Editing a nanobody against a TrfB repressor domain protein

The surface this nanobody covers is a patchwork of loops and helices, where acidic side chains lie among hydrophobic ones. It belongs to a TrfB transcriptional repressor protein domain-containing protein from Methylococcaceae.

Target sequence: MADADFSRAYAMSPAPEIDNELFERVSRQLRRWSDRSIGVAKSIIIDGLSLSEAASKHDMSPQQANVIRARFVEKADKVRLESFMEREKPKRPNVELDAFKPEILILDEKGYTVEQIISFLAENNVIATATTIRNFLKGN

Starting nanobody: EVQLVESGGGLVQAGGSLGLSCSASGLTFRINSMGWYRQAPGKQREFVARITSRGSIIYADTVKGRFTISRDNAKNTVYLQMNSLKPEDTAVYYCSSVDYGGNQYWGQGTLVTVSS

Modelled complex:
Amino acid sequence: MADADFSRAYAMSPAPEIDNELFERVSRQLRRWSDRSIGVAKSIIIDGLSLSEAASKHDMSPQQANVIRARFVEKADKVRLESFMEREKPKRPNVELDAFKPEILILDEKGYTVEQIISFLAENNVIATATTIRNFLKGN
Amino acid sequence: EVQLVESGGGLVQAGGSLGLSCSASGLTFRINSMGWYRQAPGKQREFVARITSRGSIIYADTVKGRFTISRDNAKNTVYLQMNSLKPEDTAVYYCSSVDYGGNQYWGQGTLVTVSS
Repeated sequence: MADADFSRAYAMSPAPEIDNELFERVSRQLRRWSDRSIGVAKSIIIDGLSLSEAASKHDMSPQQANVIRARFVEKADKVRLESFMEREKPKRPNVELDAFKPEILILDEKGYTVEQIISFLAENNVIATATTIRNFLKGN
Repeated sequence: EVQLVESGGGLVQAGGSLGLSCSASGLTFRINSMGWYRQAPGKQREFVARITSRGSIIYADTVKGRFTISRDNAKNTVYLQMNSLKPEDTAVYYCSSVDYGGNQYWGQGTLVTVSS
């Protein structure tokens, strides 16, 4: 496996940033993690050390360091979701696309984009994804 | 492909100053940690300075107060300003980039020679 080319391919995907505040929140929730494991994650995520540098600093293999980093990132994704749910209350999507079928078909016929159709539906309290609209248009 | 290209190396007298730059391509510069390392003849490569994507800066103790690292995300370029140079600073200086996965990339290096 060509690790350098592999890393470039993954670098083209947007990766959520873990800033100091989020890092500390995640660390507080990882009660069973050793100081060494938290230290590895910090070295890579916050301090910008390579896997090799972090592994050497914390006396482990780069493979172990990568497992720790990956598990920390996975927990951070959960913490982000929890933070959103603490801040926002559920808003039930209005899925009555059939009630707006004439309007959706007219907008499509007149050349409006899927994103514009989504905006129209949102103004009318109907939440839909682009995939949902595309599938709706194919079925009609 | 990732390419890191250093420039600005040369010969300078002790007490003098020299500015290095490193242009990066084939990577997502804005989110990567950028850094400088150096290797003197017969010695192991050593850390010099690092600047993270958020602008946090770390220097090796041996260069604190004399060297300044900076980055320009619009130009995909990292810089190292070296002041009050000493013969002990003589080395090949390598630009480095670390992506979010901790994978490290290297430039070919630029030689800095500090004469007494």

All structures and binding outcomes described here are computed, and none is measured. Each trial edits the best design so far, called the reference, and is judged against it. Numbering is sequential along each chain and follows no antibody scheme. Edits are always in the binder.

Trial 1 is V98->I/Y100->L in CDR3, and the variant looks like a worse binder than the reference in the prediction. The edits enlarge one aliphatic side chain and replace an aromatic ring with another aliphatic group. Neither the starting design nor the variant can be placed reliably on the target, so contacts cannot explain the result.

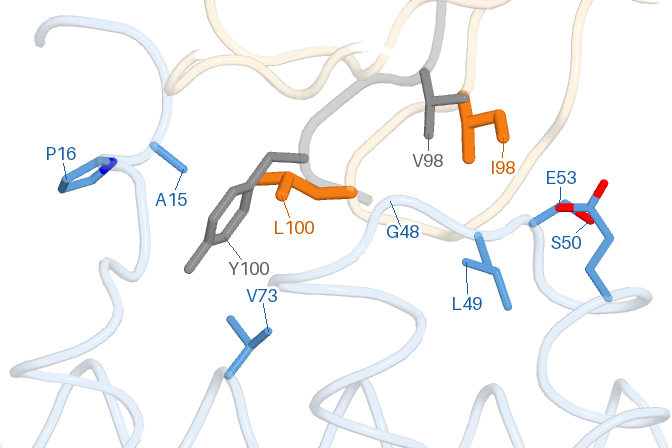
V98->I/Y100->L near target A15, P16 and S50, with old side chains gray, new ones orange and target residues blue. In every panel, a dashed line is a polar contact in that particular model; the text counts only contacts that most of the models share.

Trial 2 makes Y100->I alone, which is predicted to make the nanobody bind worse. Isoleucine lacks tyrosine's ring and hydroxyl, but without a dependable complex the loss cannot be tied to either.

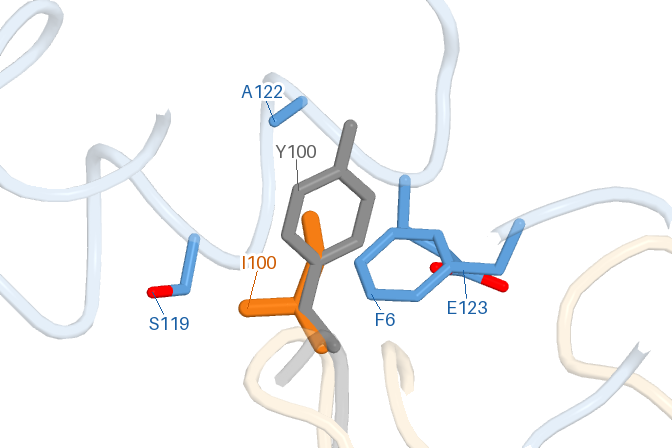
Y100->I with target F6, S119, A122 and E123, the old binder laid onto the new pose.

With R54->L/Y100->L in place for trial 3, modelled binding is weaker than for the reference. Leucines remove a positive charge from CDR2 and a hydroxyl-bearing ring from CDR3. The more hydrophobic loops still find no clear site.

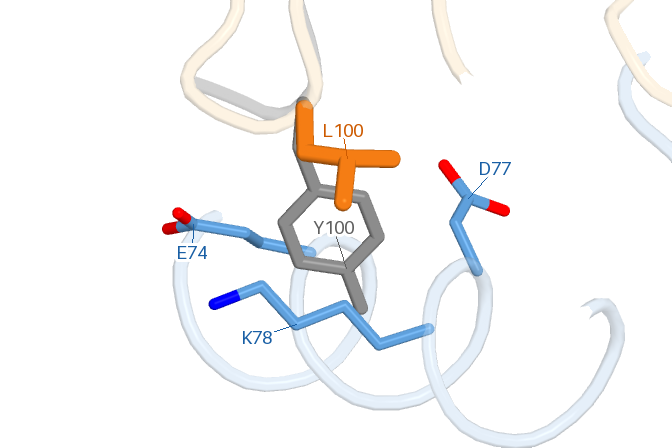
Y100->L with target E74, D77 and K78, the old binder laid onto the new pose.

In trial 4, D99->S/G101->Y reduces predicted affinity. CDR3 loses a negative charge and trades a flexible glycine for a bulky ring. The placement remains uncertain, and the two effects cannot be separated.

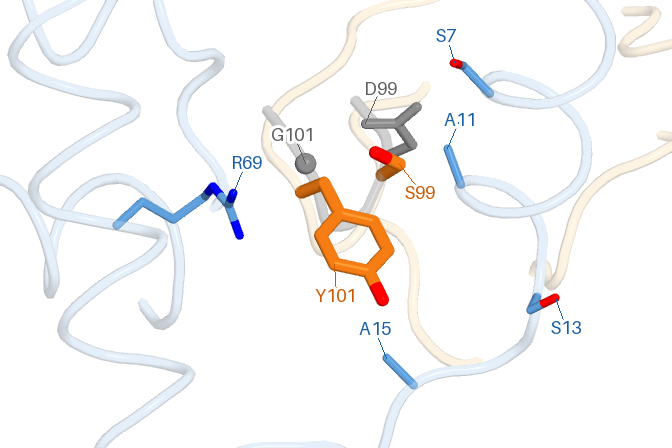
D99->S/G101->Y near target A11, S13, A15 and R69.

Following G101->N in trial 5, the nanobody is expected to bind less tightly. Asparagine adds a small polar side chain, but there are no trustworthy contacts to interpret. The starting design is still the reference.

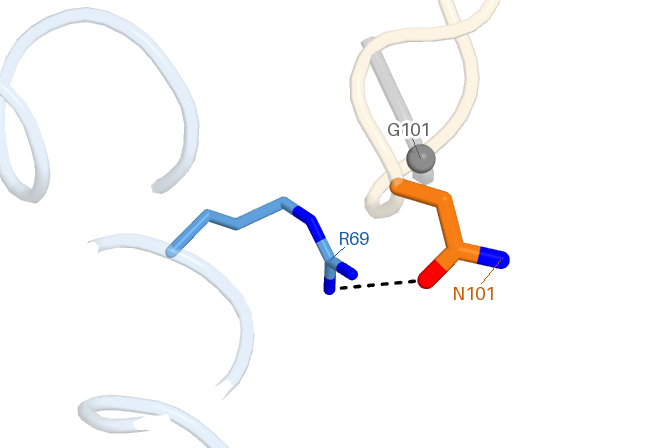
G101->N beside target R69.

In trial 6, L27->F/I58->Y yields a binder predicted to grip the target more firmly. A well-defined complex now appears, in which Y58 of CDR2 lies against target D47 and hydrogen-bonds to it. Tyrosine suits an aspartate because its hydroxyl can donate a hydrogen bond, which the isoleucine side chain cannot. F27 in CDR1 makes no consistent contact, so Y58 is the likelier contributor, although the trial does not isolate it. Both edits are carried forward.

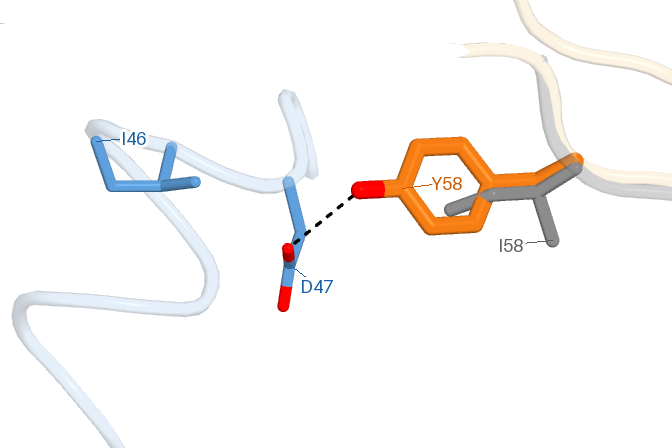
I58->Y beside target I46 and D47.

The R50->W/G102->L variant of trial 7 looks like a far worse binder in the model. In the reference, binder R50 hydrogen-bonds to the backbone of target D47 and rests against G48 and L49, while binder G102 pairs backbone to backbone with target L51. The variant has no reliable placement. Tryptophan probably cannot reproduce arginine's reach, and leucine may crowd the close approach of the backbones.

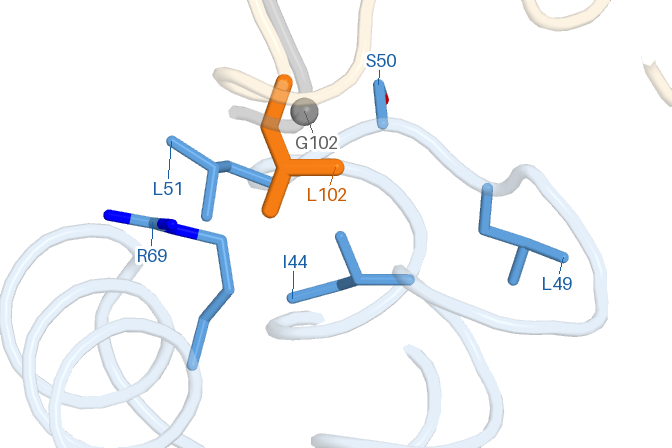
G102->L near target L49, S50 and L51, laid onto the earlier design's pose.

Trial 8 introduces R54->I/Q104->R, predicted to make the nanobody bind far worse. Binder R54 forms a salt bridge with target E17 and touches D19 in the reference, and binder Q104 hydrogen-bonds to target S50. After the edits the complex is no longer well defined. Isoleucine offers the acidic loop no polar partner, and arginine may fit poorly where glutamine sits, so either could be responsible.

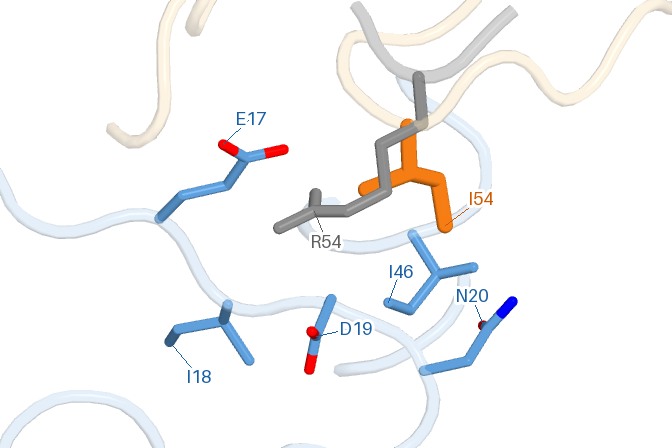
R54->I near target E17, I18 and D19.

With T52->I/Y100->D in place for trial 9, computed binding is much weaker. The reference sets binder T52 against target D47, and binder Y100 against target E17 and I18, with a hydrogen bond to the I18 backbone. The variant's position is uncertain. Aspartate near target E17 plausibly brings charge repulsion, while isoleucine puts extra nonpolar bulk beside D47.

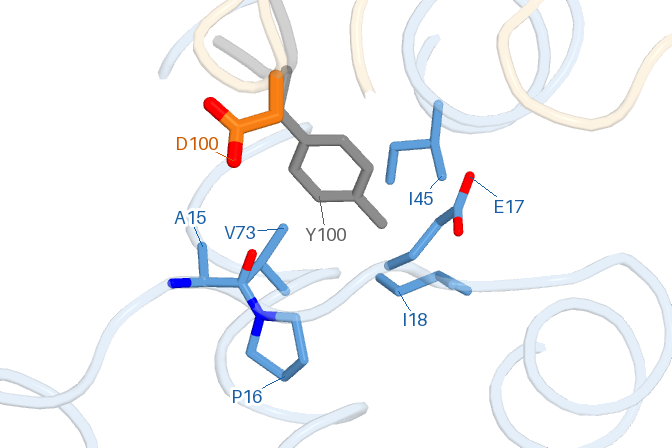
Y100->D near target A15, E17 and I18, laid onto the earlier design's pose.

In trial 10, R50->S/V98->T greatly reduces predicted affinity, and no dependable complex remains. Serine is probably too short to reach the target D47 backbone as arginine does. Threonine keeps the shape of binder V98, which rests on target S50, but makes it more polar. Its share of the loss is unknown.

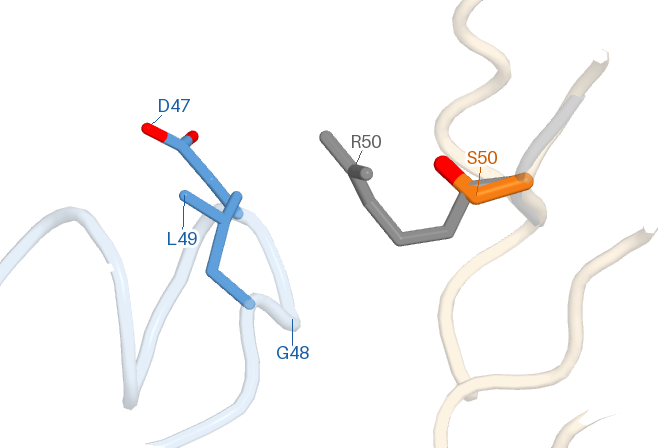
R50->S near target D47, G48 and L49, laid onto the earlier design's pose.

Following G101->Q/G102->R in trial 11, the nanobody is expected to bind far less tightly. In the reference, binder G101 only grazes target L51, N66 and R69, next to the backbone bond made by binder G102. The variant cannot be placed with confidence. Long side chains may obstruct this stretch, and the new arginine may also be repelled by target R69.

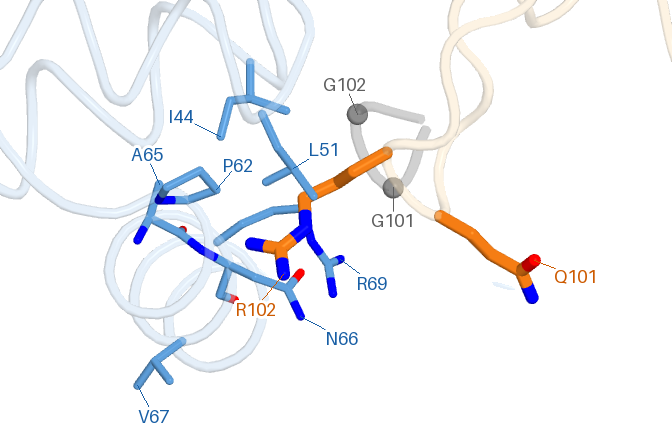
G101->Q/G102->R near target L51, N66 and R69, laid onto the earlier design's pose.

In trial 12, S53->G/G101->P yields a binder predicted to grip less firmly, with no clear placement. Binder S53 only brushes target E17, and binder G101 is also lightly engaged, so lost contacts explain little. The cause may lie in loop shape, since glycine loosens a backbone and proline restricts it.

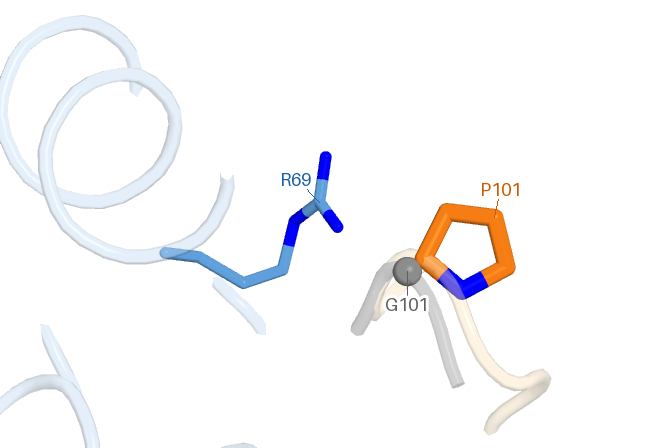
G101->P beside target R69.

The R50->K variant of trial 13 looks like a far worse binder in the prediction. This single edit keeps the positive charge, yet the defined complex is lost. Charge alone therefore seems insufficient. Arginine's flat guanidinium group probably supplies the geometry needed to bond to the target D47 backbone while lying along G48 and L49.

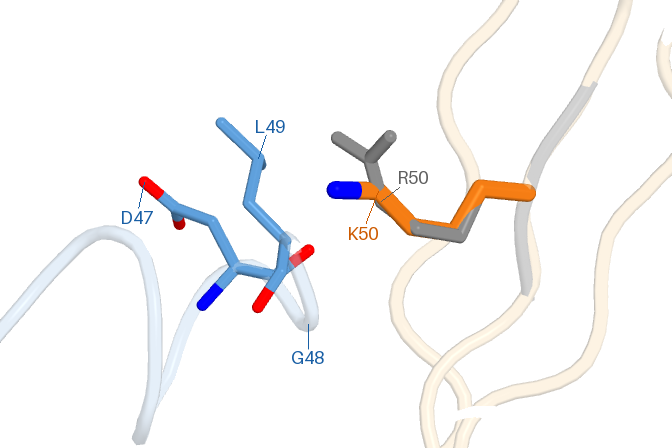
R50->K near target D47, G48 and L49, laid onto the earlier design's pose.

Trial 14 introduces F29->S in CDR1, predicted to make the nanobody bind far better. Neither side chain touches the target consistently, so direct contact does not explain the gain. New hydrogen bonds appear elsewhere, from binder N32 to the backbone of target I44 and from binder R54 to that of target I45. Removing the bulky ring may let the loops settle more favorably. S29 joins the reference.

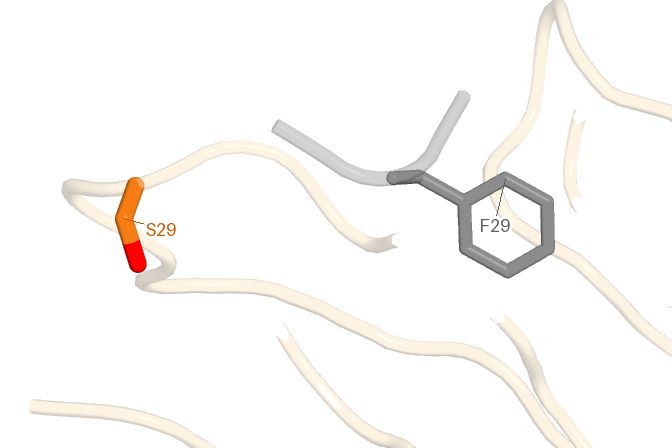
F29->S, with the old binder laid onto the new pose and no target residue close enough to draw.

With R50->H/G102->H in place for trial 15, modelled binding is much weaker, and the placement becomes unreliable. The edits again alter the residues that bond to the backbones of target D47 and L51. Histidine is likely too short to stand in for arginine and may be too bulky to replace glycine.

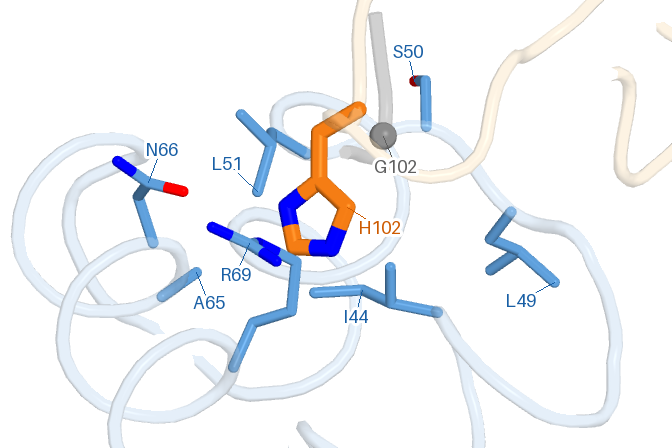
G102->H near target L49, S50, L51 and R69, laid onto the earlier design's pose.

In trial 16, G101->N is about neutral for predicted affinity. Asparagine rests against target R69, where glycine only skims L51, N66 and R69, but the added contact brings no clear benefit and the reference keeps glycine. The same edit is unfavorable in trial 5, which shows that an effect can depend on the rest of the binder.

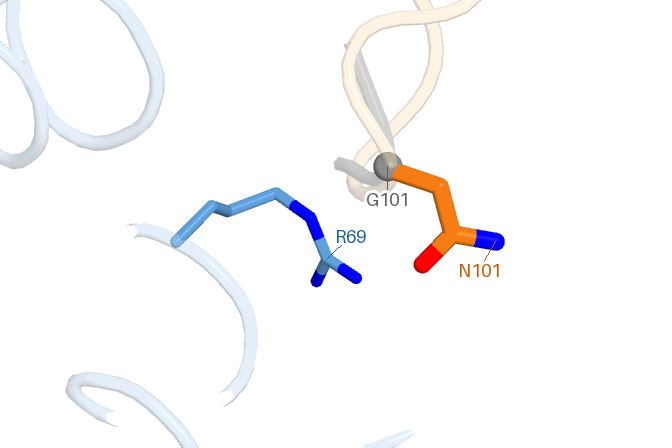
G101->N next to target R69.

Following R54->Q/Y100->I in trial 17, the nanobody is expected to bind more tightly. Position 54 gives up its salt bridge with target E17 and its bonds to the I45 and I46 backbone. Glutamine instead hydrogen-bonds to target E17 and the I18 backbone, still touching D19. At binder position 100, tyrosine's hydrogen bond and packing with target E17 give way to a nonpolar contact between isoleucine and target A15.

Binder R30 also gains bonds to the backbone of target A15 and P16, suggesting a better fit along this whole loop. Neither edit can take the credit alone, particularly as Y100->I is unfavorable on the starting design. Both are carried forward.

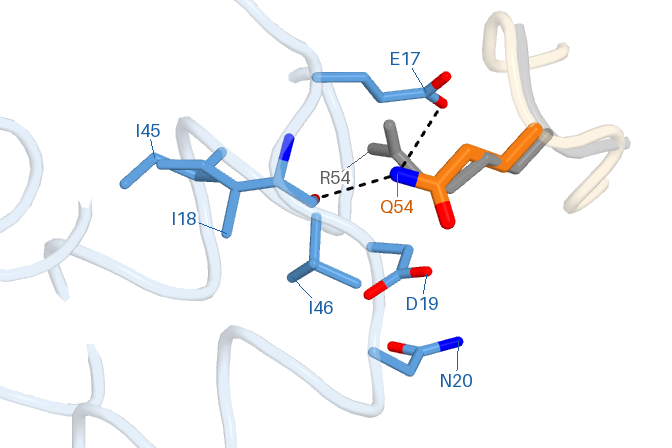
R54->Q near target E17, I18, D19, I45 and I46.

In trial 18, N32->Y yields a binder predicted to grip far less firmly. Binder N32 hydrogen-bonds to the backbone of target I44 and I45, whereas the variant has no settled position. A large ring probably cannot fit where the compact amide makes these bonds, and the reference keeps N32.

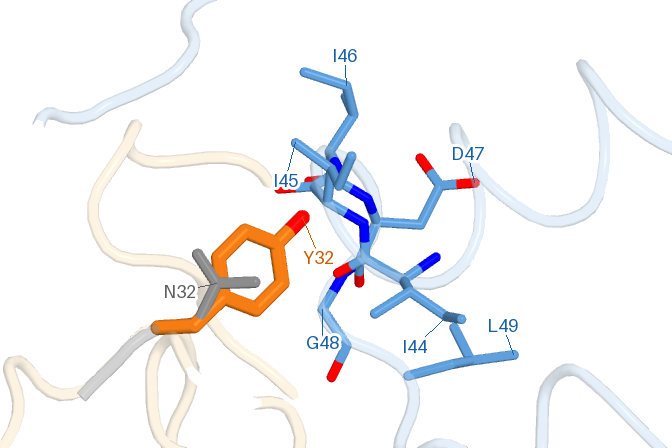
N32->Y near target I44, I45 and G48, laid onto the earlier design's pose.

The best design overall comes from trial 17 and carries L27->F/F29->S/R54->Q/I58->Y/Y100->I. It is predicted to bind far better than the start, with a confidently modelled interface.

Final nanobody: EVQLVESGGGLVQAGGSLGLSCSASGFTSRINSMGWYRQAPGKQREFVARITSQGSIYYADTVKGRFTISRDNAKNTVYLQMNSLKPEDTAVYYCSSVDIGGNQYWGQGTLVTVSS

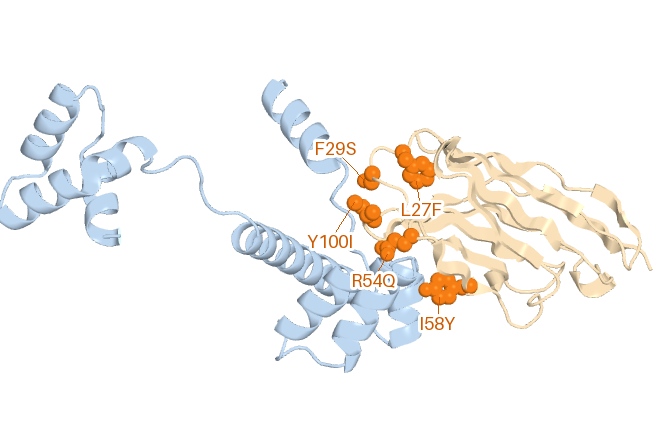
The whole final complex, with the target pale blue, the binder pale orange and the side chains that differ from the start as orange spheres.

The predictions favor a binder that hydrogen-bonds to the target's backbone, especially from I44 to L51. That calls for a compact amide at binder N32, arginine specifically at position 50 and probably glycine at 102, with binder S33 adding a bond to target G48. Around this core, binder T52 and the hydroxyl-bearing ring of Y58 meet target D47, binder V98 and Q104 meet target S50, and framework Y37 bonds to target E53. Binder G101 bonds to target R69 through its own backbone.

Along the target loop from A15 to D19, the favored combination is hydrogen-bond donors at binder R30 and Q54, with R30 also forming a salt bridge to target E17, and an aliphatic side chain at binder I100. Away from direct contact, serine is preferred to phenylalanine at binder position 29. The predictions argue against replacing binder R50, even with lysine, and against a bulky ring at 32. Less certainly, because those edits come in pairs, they also disfavor large side chains at 102, purely hydrophobic ones at 54 and a negative charge at 100.